A phenylalanine sits near the middle of this site, where a helix gives way to a loop that begins with two glycines, and much of the binder's greasy surface gathers around it. The target is the addiction module antidote protein from Ferrovum myxofaciens, or possibly one domain of it. The binder is a nanobody, a single antibody domain that reaches its target mainly through three loops, CDR1, CDR2 and CDR3. Every structure and every binding effect described here is computed; none has been measured.

Target sequence: MKDRAHDEAMAEMFRDDPGYAIQLLNSILEDGDQSELLITLRQMTKAFGGVQTVAETAHLSTTQLYRTLSPEGNPVLSSLSAILKAMGLRLAVQSVQTPHAHA
Starting nanobody: QVQLQESGGGLVQAGGSLRLSCAASGSIADLFQVGWYRQAPGKLRELVAAIWITGFIHYADSVKGRFTISRDNAKNTVYLQMNSLKAEDTAVYYCNAYDVTPVSVNNYWGQGTQVTVSS

In silico complex, binder last:
Amino acid sequence: MKDRAHDEAMAEMFRDDPGYAIQLLNSILEDGDQSELLITLRQMTKAFGGVQTVAETAHLSTTQLYRTLSPEGNPVLSSLSAILKAMGLRLAVQSVQTPHAHA
Amino acid sequence: QVQLQESGGGLVQAGGSLRLSCAASGSIADLFQVGWYRQAPGKLRELVAAIWITGFIHYADSVKGRFTISRDNAKNTVYLQMNSLKAEDTAVYYCNAYDVTPVSVNNYWGQGTQVTVSS
Repeated sequence: MKDRAHDEAMAEMFRDDPGYAIQLLNSILEDGDQSELLITLRQMTKAFGGVQTVAETAHLSTTQLYRTLSPEGNPVLSSLSAILKAMGLRLAVQSVQTPHAHA
Repeated sequence: QVQLQESGGGLVQAGGSLRLSCAASGSIADLFQVGWYRQAPGKLRELVAAIWITGFIHYADSVKGRFTISRDNAKNTVYLQMNSLKAEDTAVYYCNAYDVTPVSVNNYWGQGTQVTVSS
């Protein structure tokens, strides 16, 4: 299936370059949409922890994890935090930067 | 800033074993990911094995079952035990680490150690 093959290709890329994965996720958090965020998180779970382990750590079934991280998903904050923590990550806040203020 | 230094490379016959070490100048317990990459002449660099801050471990398919990555946080050292070595494992092996903070992602590389597998 195209979606599964694409997810595996992205997971391989994220494993090879974890910094790219982190930068991509942060870019989506800044100005992407929720579907992009959830798809990227799904690919990161395959890359950084494996779906089964991330599901267990987040107290979700694997079926629920897939549904939560589908383009149509809408995780509550506690689920998002648990999924990130299962991969060794956490949410952090930064001030909004005005691009022209630093140029 | 973390400095990484590899050791343990050398010449070994096919079927043999080597253990690579990567000594870090600071704590490895707080690094998001540490691992080993390799690059053979004329080929792209490839990930061999990595261990995440959570303890998750990944191996490339080509080394699975033959290589074992481990770390000793007290000694700030990462190891790669390489068994059943093949000619195709000949490469320069690089230690690599990522440090992830709220404001930056920092990537550190060692200088590399040569592994040569002869028949």

Residues are numbered sequentially along each chain, not by an antibody scheme. The central phenylalanine is target Phe48. In the starting model, the binder's Phe32 (CDR1), Trp52 and Phe56 (both CDR2) all pack against it. Phe32 also touches target Gly88 and Leu89, and Phe56 touches Gly49. To one side, binder Tyr98 (CDR3) hydrogen-bonds to target Asp17 and packs on Pro18 and Gly19, while binder Tyr37 hydrogen-bonds to the backbone of Asp16. Val100 and Val105, also in CDR3, cover target Ile22. Each trial below changes the best design so far, called the baseline.

Trial 1 makes two replacements at the aromatic cluster, F32I in CDR1 and W52Y in CDR2. Modeling suggests that, upon F32I and W52Y, the binder loses a great deal of affinity for the target. Both original side chains pack on target Phe48; with the pair changed, the model finds no dependable placement for either new one. Isoleucine is greasy but not aromatic, which may suit this patch poorly, though the two effects can't be separated. The baseline stands.

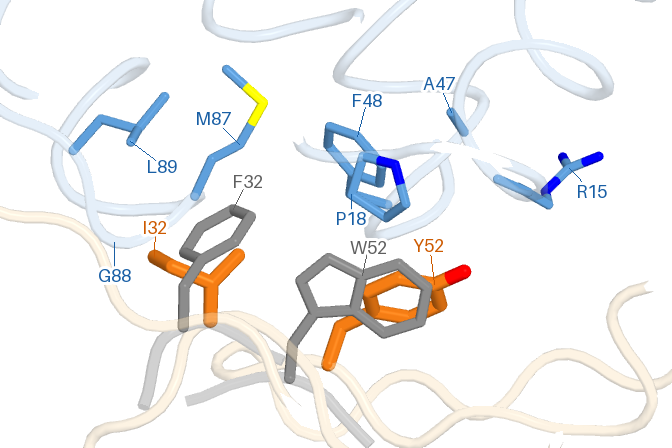
F32I and W52Y near target Phe48, Gly88 and Leu89, with the old side chains gray, the new ones orange and the target's residues blue. These views use one predicted model apiece and draw its polar contacts as dashes; the description keeps to bonds found in a majority of the models.

Trial 2 pairs F56M in CDR2 with V100S in CDR3. What F56M and V100S produce, where the target is concerned, is weaker predicted binding. Met56 still packs on target Phe48 and Gly49, but Ser100 makes only marginal contact with Ile22, where Val100 had packed. Binder Gln33 also loses its contact with Pro18. A small polar serine is probably a poor partner for isoleucine, but the methionine may share the blame. The baseline is unchanged.

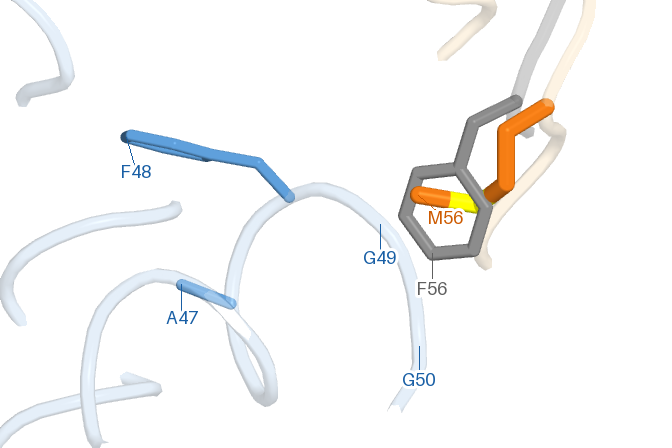
F56M beside target Phe48 and Gly49.

Trial 3 is a single replacement in CDR2, F56I. Computed F56I against the baseline: the outcome is strongly negative for binding. Phe56 packs on target Phe48 and Gly49; Ile56 keeps Gly49, picks up Thr53 and loses Phe48. The likely cost is that lost contact, since a branched aliphatic side chain can't offer the aromatic face that phenylalanine does. The baseline stays as it was.

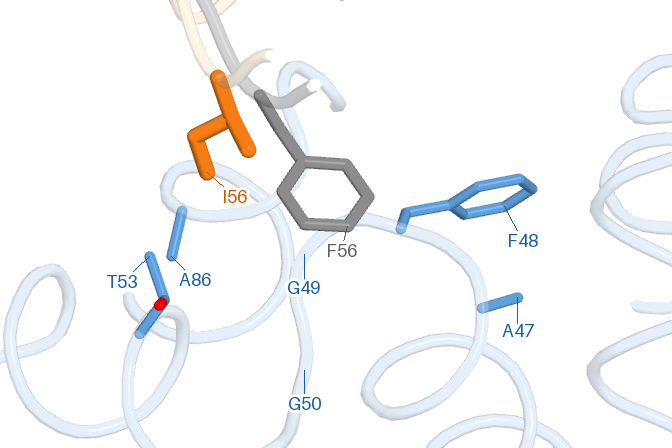
F56I with target Phe48, Gly49 and Thr53.

Trial 4 tests another aliphatic side chain at the same place, F56L. The F56L variant of the binder loses affinity in the prediction, again by a wide margin. Leu56 does hold on to target Phe48, but gives up Gly49, and a new contact between binder Ile53 and target Gly88 doesn't make up the difference. Touching Phe48 is evidently not enough in the model; the loss of aromatic surface may be what matters. The design is not carried forward.

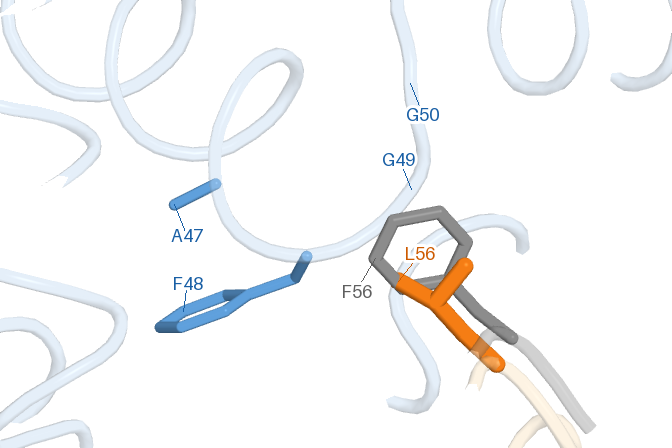
F56L beside target Phe48 and Gly49.

Trial 5 combines F32S in CDR1 with V103Y in CDR3. The predicted change in binding for F32S and V103Y is a large decrease. Phe32 had packed on target Phe48, Gly88 and Leu89, whereas Val103 had only grazed Gln94. Neither new residue can be placed reliably, so there are no new contacts to interpret. Serine is small and polar, and so probably a weak substitute in a greasy patch, but the tyrosine could contribute too. The baseline holds.

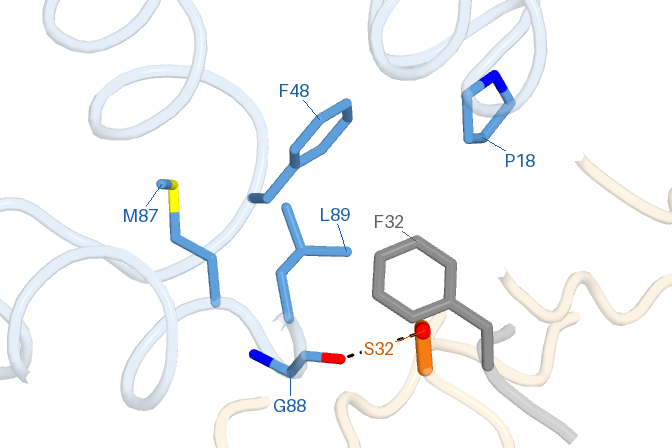
F32S near target Phe48, Gly88 and Leu89.

Trial 6 brings F32R together with F56M, one replacement in CDR1 and one in CDR2. Modeling suggests that, upon F32R and F56M, the binder loses much of its affinity for the target. Both phenylalanines had packed on target Phe48, and the model now gives no trustworthy position for either replacement. A charged arginine among nonpolar neighbors is a plausible cause, although the pairing leaves the methionine's share open. The baseline remains.

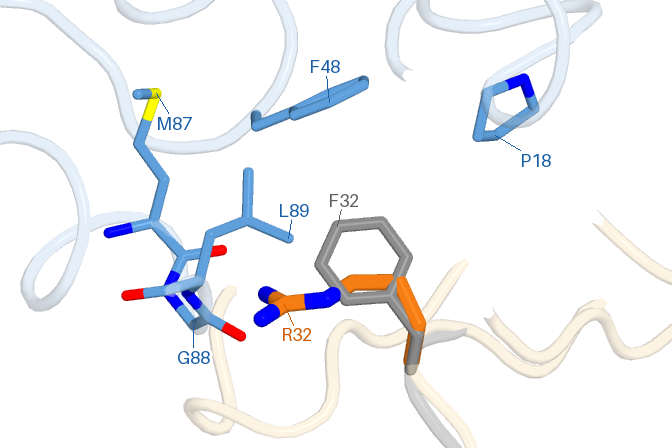
F32R, laid onto the earlier design's pose, near target Phe48, Gly88 and Leu89.

Trial 7 changes two CDR2 residues, T54D and F56W. What T54D and F56W produce, where the target is concerned, is much weaker predicted binding. Thr54 had packed on target Met87, and Phe56 on Phe48 and Gly49; after the change, the model is unsure where either side chain goes. Aspartate puts a negative charge where the neighbor is a nonpolar methionine, which may hurt, but the larger tryptophan can't be ruled out. Neither replacement is kept.

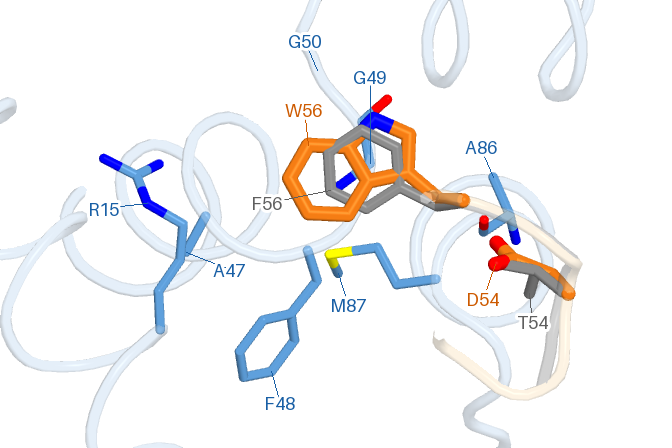
F56W and T54D, laid onto the earlier design's pose, with target Phe48, Gly49 and Met87.

Trial 8 again has F56W, this time with Y98G in CDR3. Computed F56W and Y98G against the baseline: the outcome is negative for binding. Trp56 packs on target Phe48 and Gly49 and adds Gly50. Gly98, however, has no lasting contact, so the hydrogen bond to Asp17 and the packing on Pro18 and Gly19 all go. Binder Phe32 gains Pro18, and Tyr37 shifts its hydrogen bond from the backbone of Asp16 to that of Arg15. Glycine has no side chain to replace what tyrosine did, the likeliest reason for the drop. The baseline is kept.

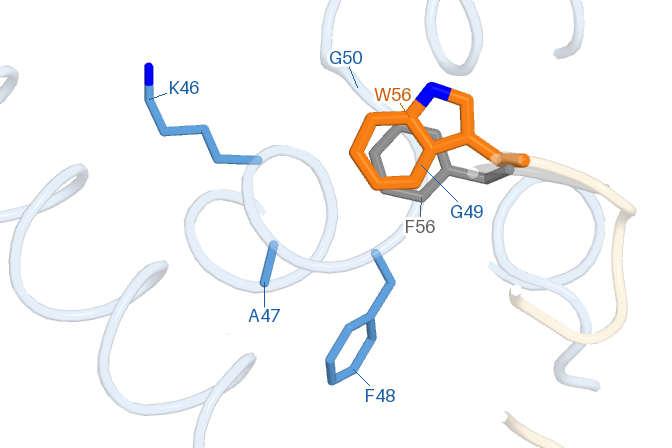
F56W with target Phe48, Gly49 and Gly50.

Trial 9 is a small replacement in CDR3, V103I. The V103I variant of the binder roughly keeps its affinity in the prediction. Val103 lies at the edge of the interface, just brushing target Gln94, and Ile103 does the same. One extra carbon on a side chain that does so little would be expected to matter little. With no clear gain, the baseline stays.

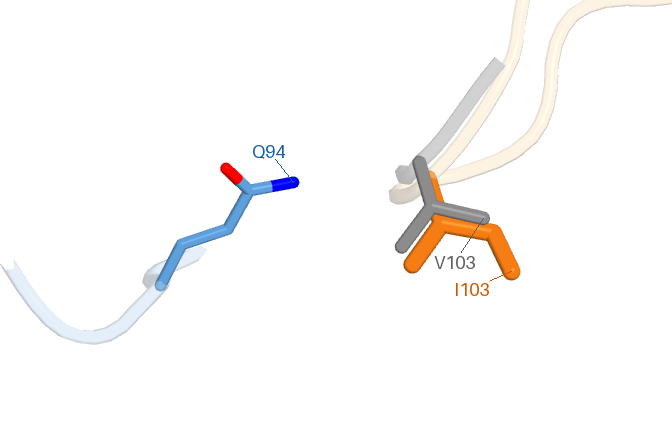
V103I beside target Gln94.

Trial 10 makes two replacements in CDR3, D99E and V103A. The predicted change in binding for D99E and V103A is an increase. The contacts don't explain it well: residue 99 has no steady contact with the target before or after, and Ala103 grazes Gln94 just as Val103 did. The one visible gain is elsewhere, where binder Trp52 now also packs on target Arg15. The two can't be credited separately. Both are carried forward, and this design becomes the baseline.

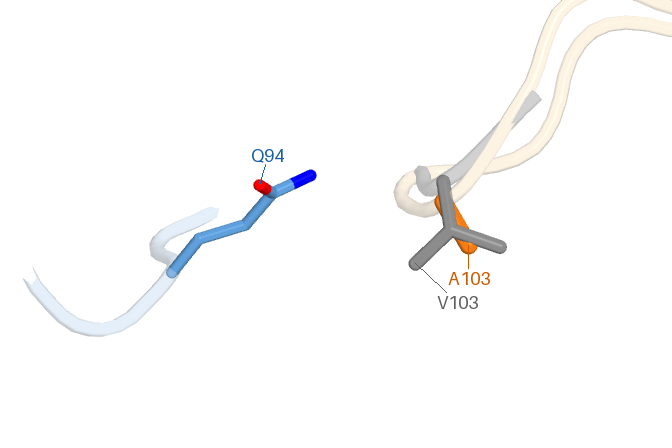
V103A beside target Gln94.

Trial 11 pairs F32Y in CDR1 with F56R in CDR2. Modeling suggests that, upon F32Y and F56R, the binder loses a large part of its affinity for the target. In the new baseline, Phe32 packs on target Ile22 as well as Phe48, Gly88 and Leu89, and Phe56 still covers Phe48 and Gly49. The model can't settle either new side chain. Arginine swaps an aromatic ring for a flexible, charged chain, a likely problem, but this pair alone doesn't isolate it. The baseline stands.

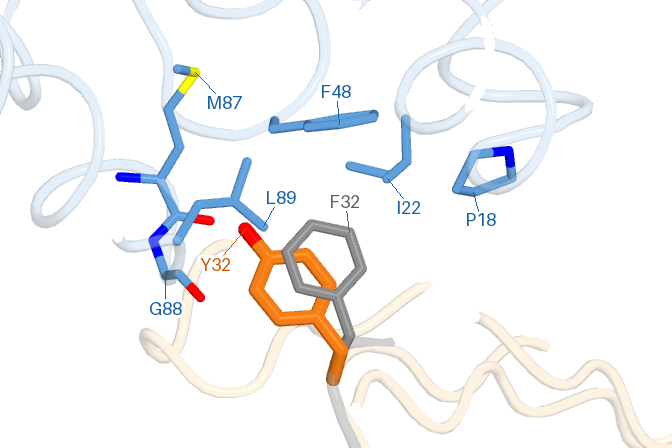
F32Y, laid onto the earlier design's pose, near target Ile22, Phe48, Gly88 and Leu89.

Trial 12 is a single replacement in CDR1, Q33R. What Q33R produces, where the target is concerned, is tighter predicted binding. Gln33 had made only slight contact with target Arg15 and Pro18. Arg33 packs properly on Pro18, and its side chain hydrogen-bonds to the backbone of Arg15. Trp52 loses its recent contact with Arg15 but stays on Phe48. The longer side chain, able to pack and hydrogen-bond at once, probably accounts for the gain. Arg33 joins Glu99 and Ala103 in the new baseline.

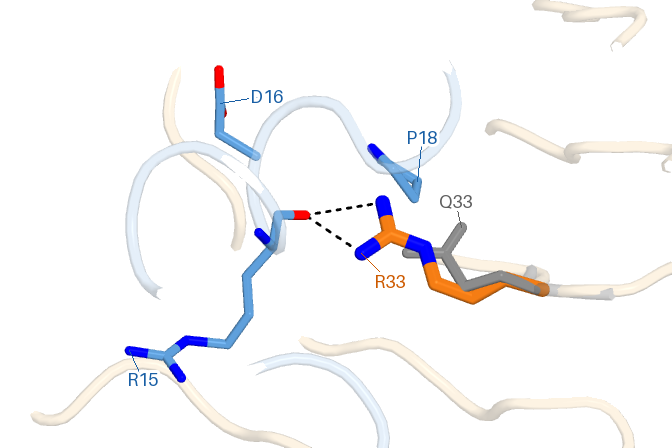
Q33R with target Arg15, Asp16 and Pro18.

Trial 13 restores two earlier residues together, R33Q in CDR1 and A103V in CDR3. Computed R33Q and A103V against the baseline: the outcome is negative for binding. Gln33 falls back to slight contact with target Arg15 and Pro18, and the hydrogen bond to the Arg15 backbone is gone. Val103 touches Gln94 as lightly as alanine did. Losing arginine's contacts is the likelier cause, in keeping with Trial 12, though valine may add to it. The baseline is unchanged.

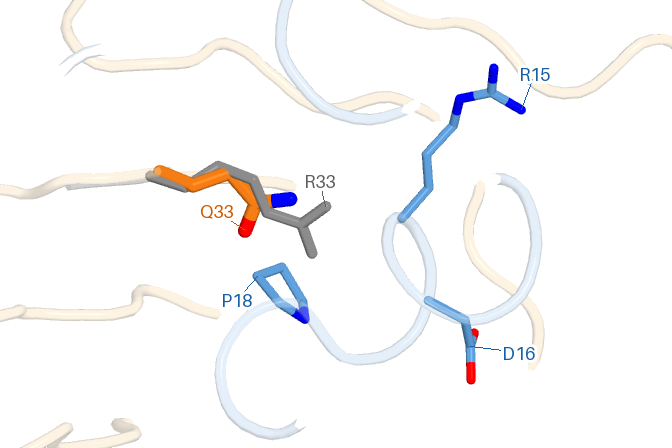
R33Q with target Arg15, Asp16 and Pro18.

Trial 14 combines R33V in CDR1 with F56Q in CDR2. The R33V and F56Q variant of the binder loses affinity in the prediction. Val33 still packs on target Pro18 but can't hydrogen-bond through its side chain, so the link to the Arg15 backbone disappears. Gln56 keeps Gly49 and loses Phe48, perhaps because a polar side chain suits that aromatic neighbor less well. Either change could be responsible. Arg33 and Phe56 remain.

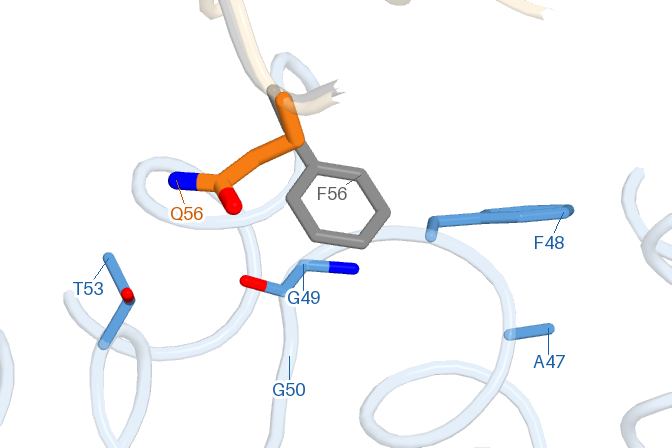
F56Q with target Phe48, Gly49 and Thr53.

Trial 15 tests F32Y alone. The predicted change in binding for F32Y is essentially none. Tyr32 packs on the same target residues as Phe32, namely Ile22, Phe48, Gly88 and Leu89, and its side chain adds a hydrogen bond to the backbone of Met87. The aromatic ring is retained, which probably explains why binding holds; why the added bond brings no predicted gain isn't clear from the contacts. Phe32 stays in the baseline.

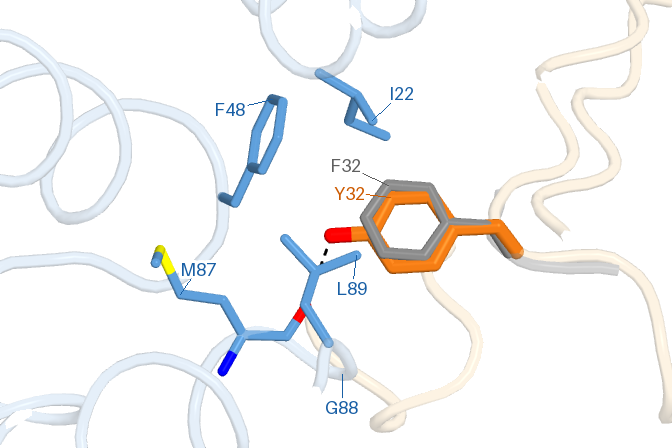
F32Y with target Ile22, Phe48, Met87, Gly88 and Leu89.

Trial 16 pairs H58Y in CDR2 with Y98H in CDR3. Modeling suggests that, upon H58Y and Y98H, the binder loses affinity for the target. Tyr58 packs on target Arg15 just as His58 did. His98 keeps Pro18 and hydrogen-bonds to the backbone of Gly19, but the bond to Asp17 is lost, and a new contact from Val105 to Gly19 doesn't compensate. The lost Asp17 bond is the most visible cost, though the pair leaves some doubt. Neither is adopted.

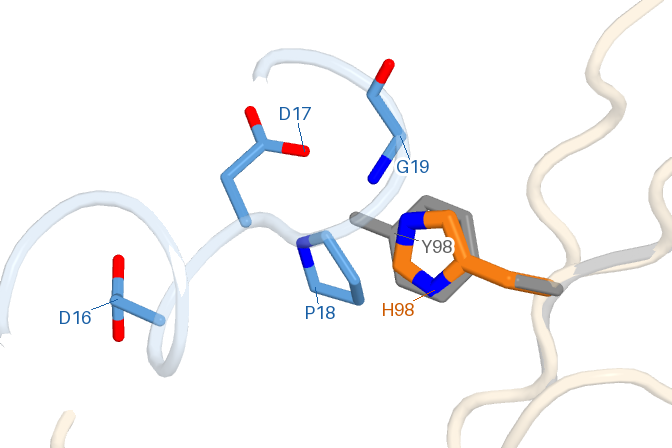
Y98H with target Asp17, Pro18 and Gly19.

Trial 17 returns to CDR2 with F56Y. What F56Y produces, where the target is concerned, is nearly unaltered predicted binding. Tyr56 packs on target Phe48 and Gly49, as Phe56 does, and also reaches Gly50. Keeping the aromatic ring is probably what preserves the interaction, and the extra glycine contact seems to add little. The baseline keeps Phe56.

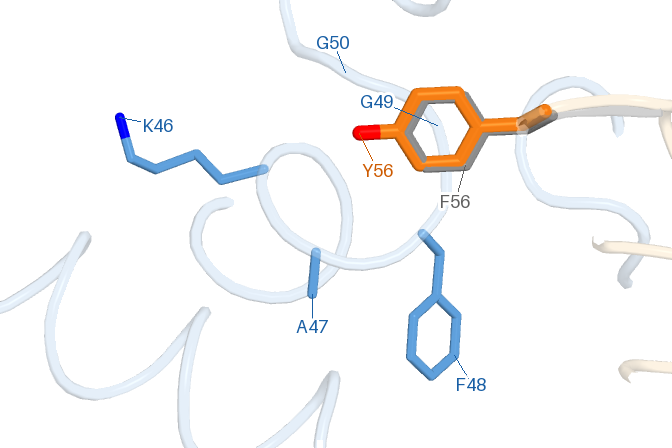
F56Y with target Phe48, Gly49 and Gly50.

Trial 18 joins F32Y in CDR1 to P102G in CDR3. Computed F32Y and P102G against the baseline: the outcome is about flat for binding. Tyr32 keeps Phe32's contacts, adds packing on target Met87 and hydrogen-bonds to that residue's backbone. Gly102 makes no steady contact, so the packing on Ala92 and the backbone hydrogen bond to Gln94 are both lost. That edge contact may be worth little, unless the tyrosine is offsetting its loss. The baseline does not change.

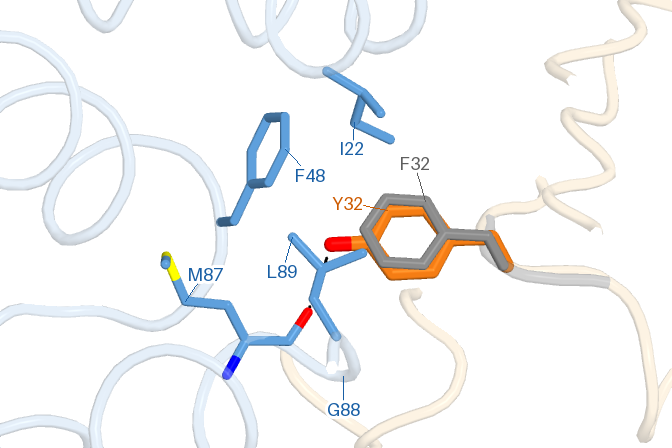
F32Y with target Ile22, Phe48, Met87, Gly88 and Leu89.

Trial 19 is a single CDR3 replacement, V105Q. The V105Q variant of the binder loses affinity in the prediction, and by a large margin. Val105 packs on target Ile22; Gln105 turns up against Gly19 and Gln23 instead. Binder Pro102 also loses its contacts with Ala92 and Gln94. Exchanging a nonpolar side chain for a polar one beside isoleucine is the likely root of the trouble. The baseline stays in place.

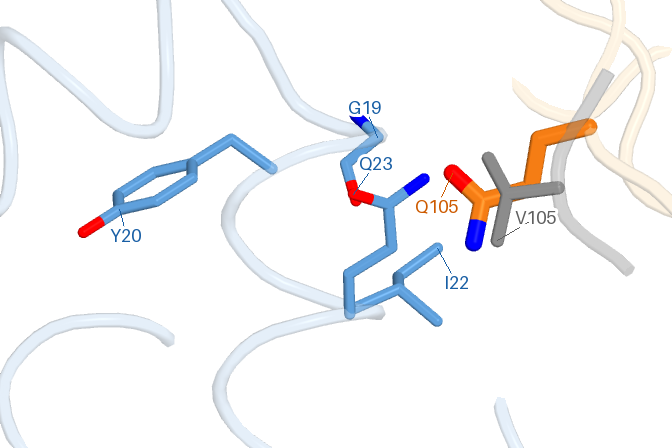
V105Q with target Gly19, Ile22 and Gln23.

The best design overall is therefore the one reached in Trial 12, which carries Q33R, D99E and V103A. It is predicted to bind far better than the starting nanobody, and its modeled interface is well defined.

Final nanobody: QVQLQESGGGLVQAGGSLRLSCAASGSIADLFRVGWYRQAPGKLRELVAAIWITGFIHYADSVKGRFTISRDNAKNTVYLQMNSLKAEDTAVYYCNAYEVTPASVNNYWGQGTQVTVSS

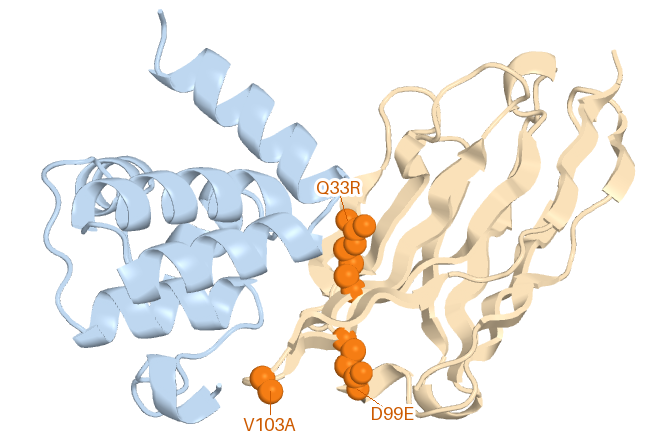
The whole final complex, with the target pale blue, the binder pale orange and the side chains that differ from the start shown as orange spheres.

What the predictions favor, above all, is an aromatic side chain at binder positions 32 and 56, facing target Phe48. Phenylalanine and tyrosine do about equally well at each. Isoleucine and leucine at 56 are poor on their own. Isoleucine, serine and arginine at 32, and methionine, glutamine, arginine and tryptophan at 56, appear only in losing pairs, so the case against them is less certain.

Position 33 favors arginine, long enough to pack on target Pro18 and hydrogen-bond to the Arg15 backbone. Position 105 calls for a nonpolar side chain such as valine against Ile22; glutamine there is costly. Valine at 100 probably does similar work, though serine was tested only alongside another change. Tyrosine at 98, which bonds to Asp17, looks worth keeping, with the same reservation about glycine and histidine.

The far edge, near Ala92 and Gln94, seems more forgiving: isoleucine is tolerated at 103, and glycine at 102 is tolerated alongside Tyr32. Glutamate at 99 and alanine at 103 helped as a pair, for reasons the contacts don't show. What to avoid is putting polar or charged side chains against Phe48 and Ile22, or giving up the aromatic rings that cover Phe48, even when a replacement still touches it.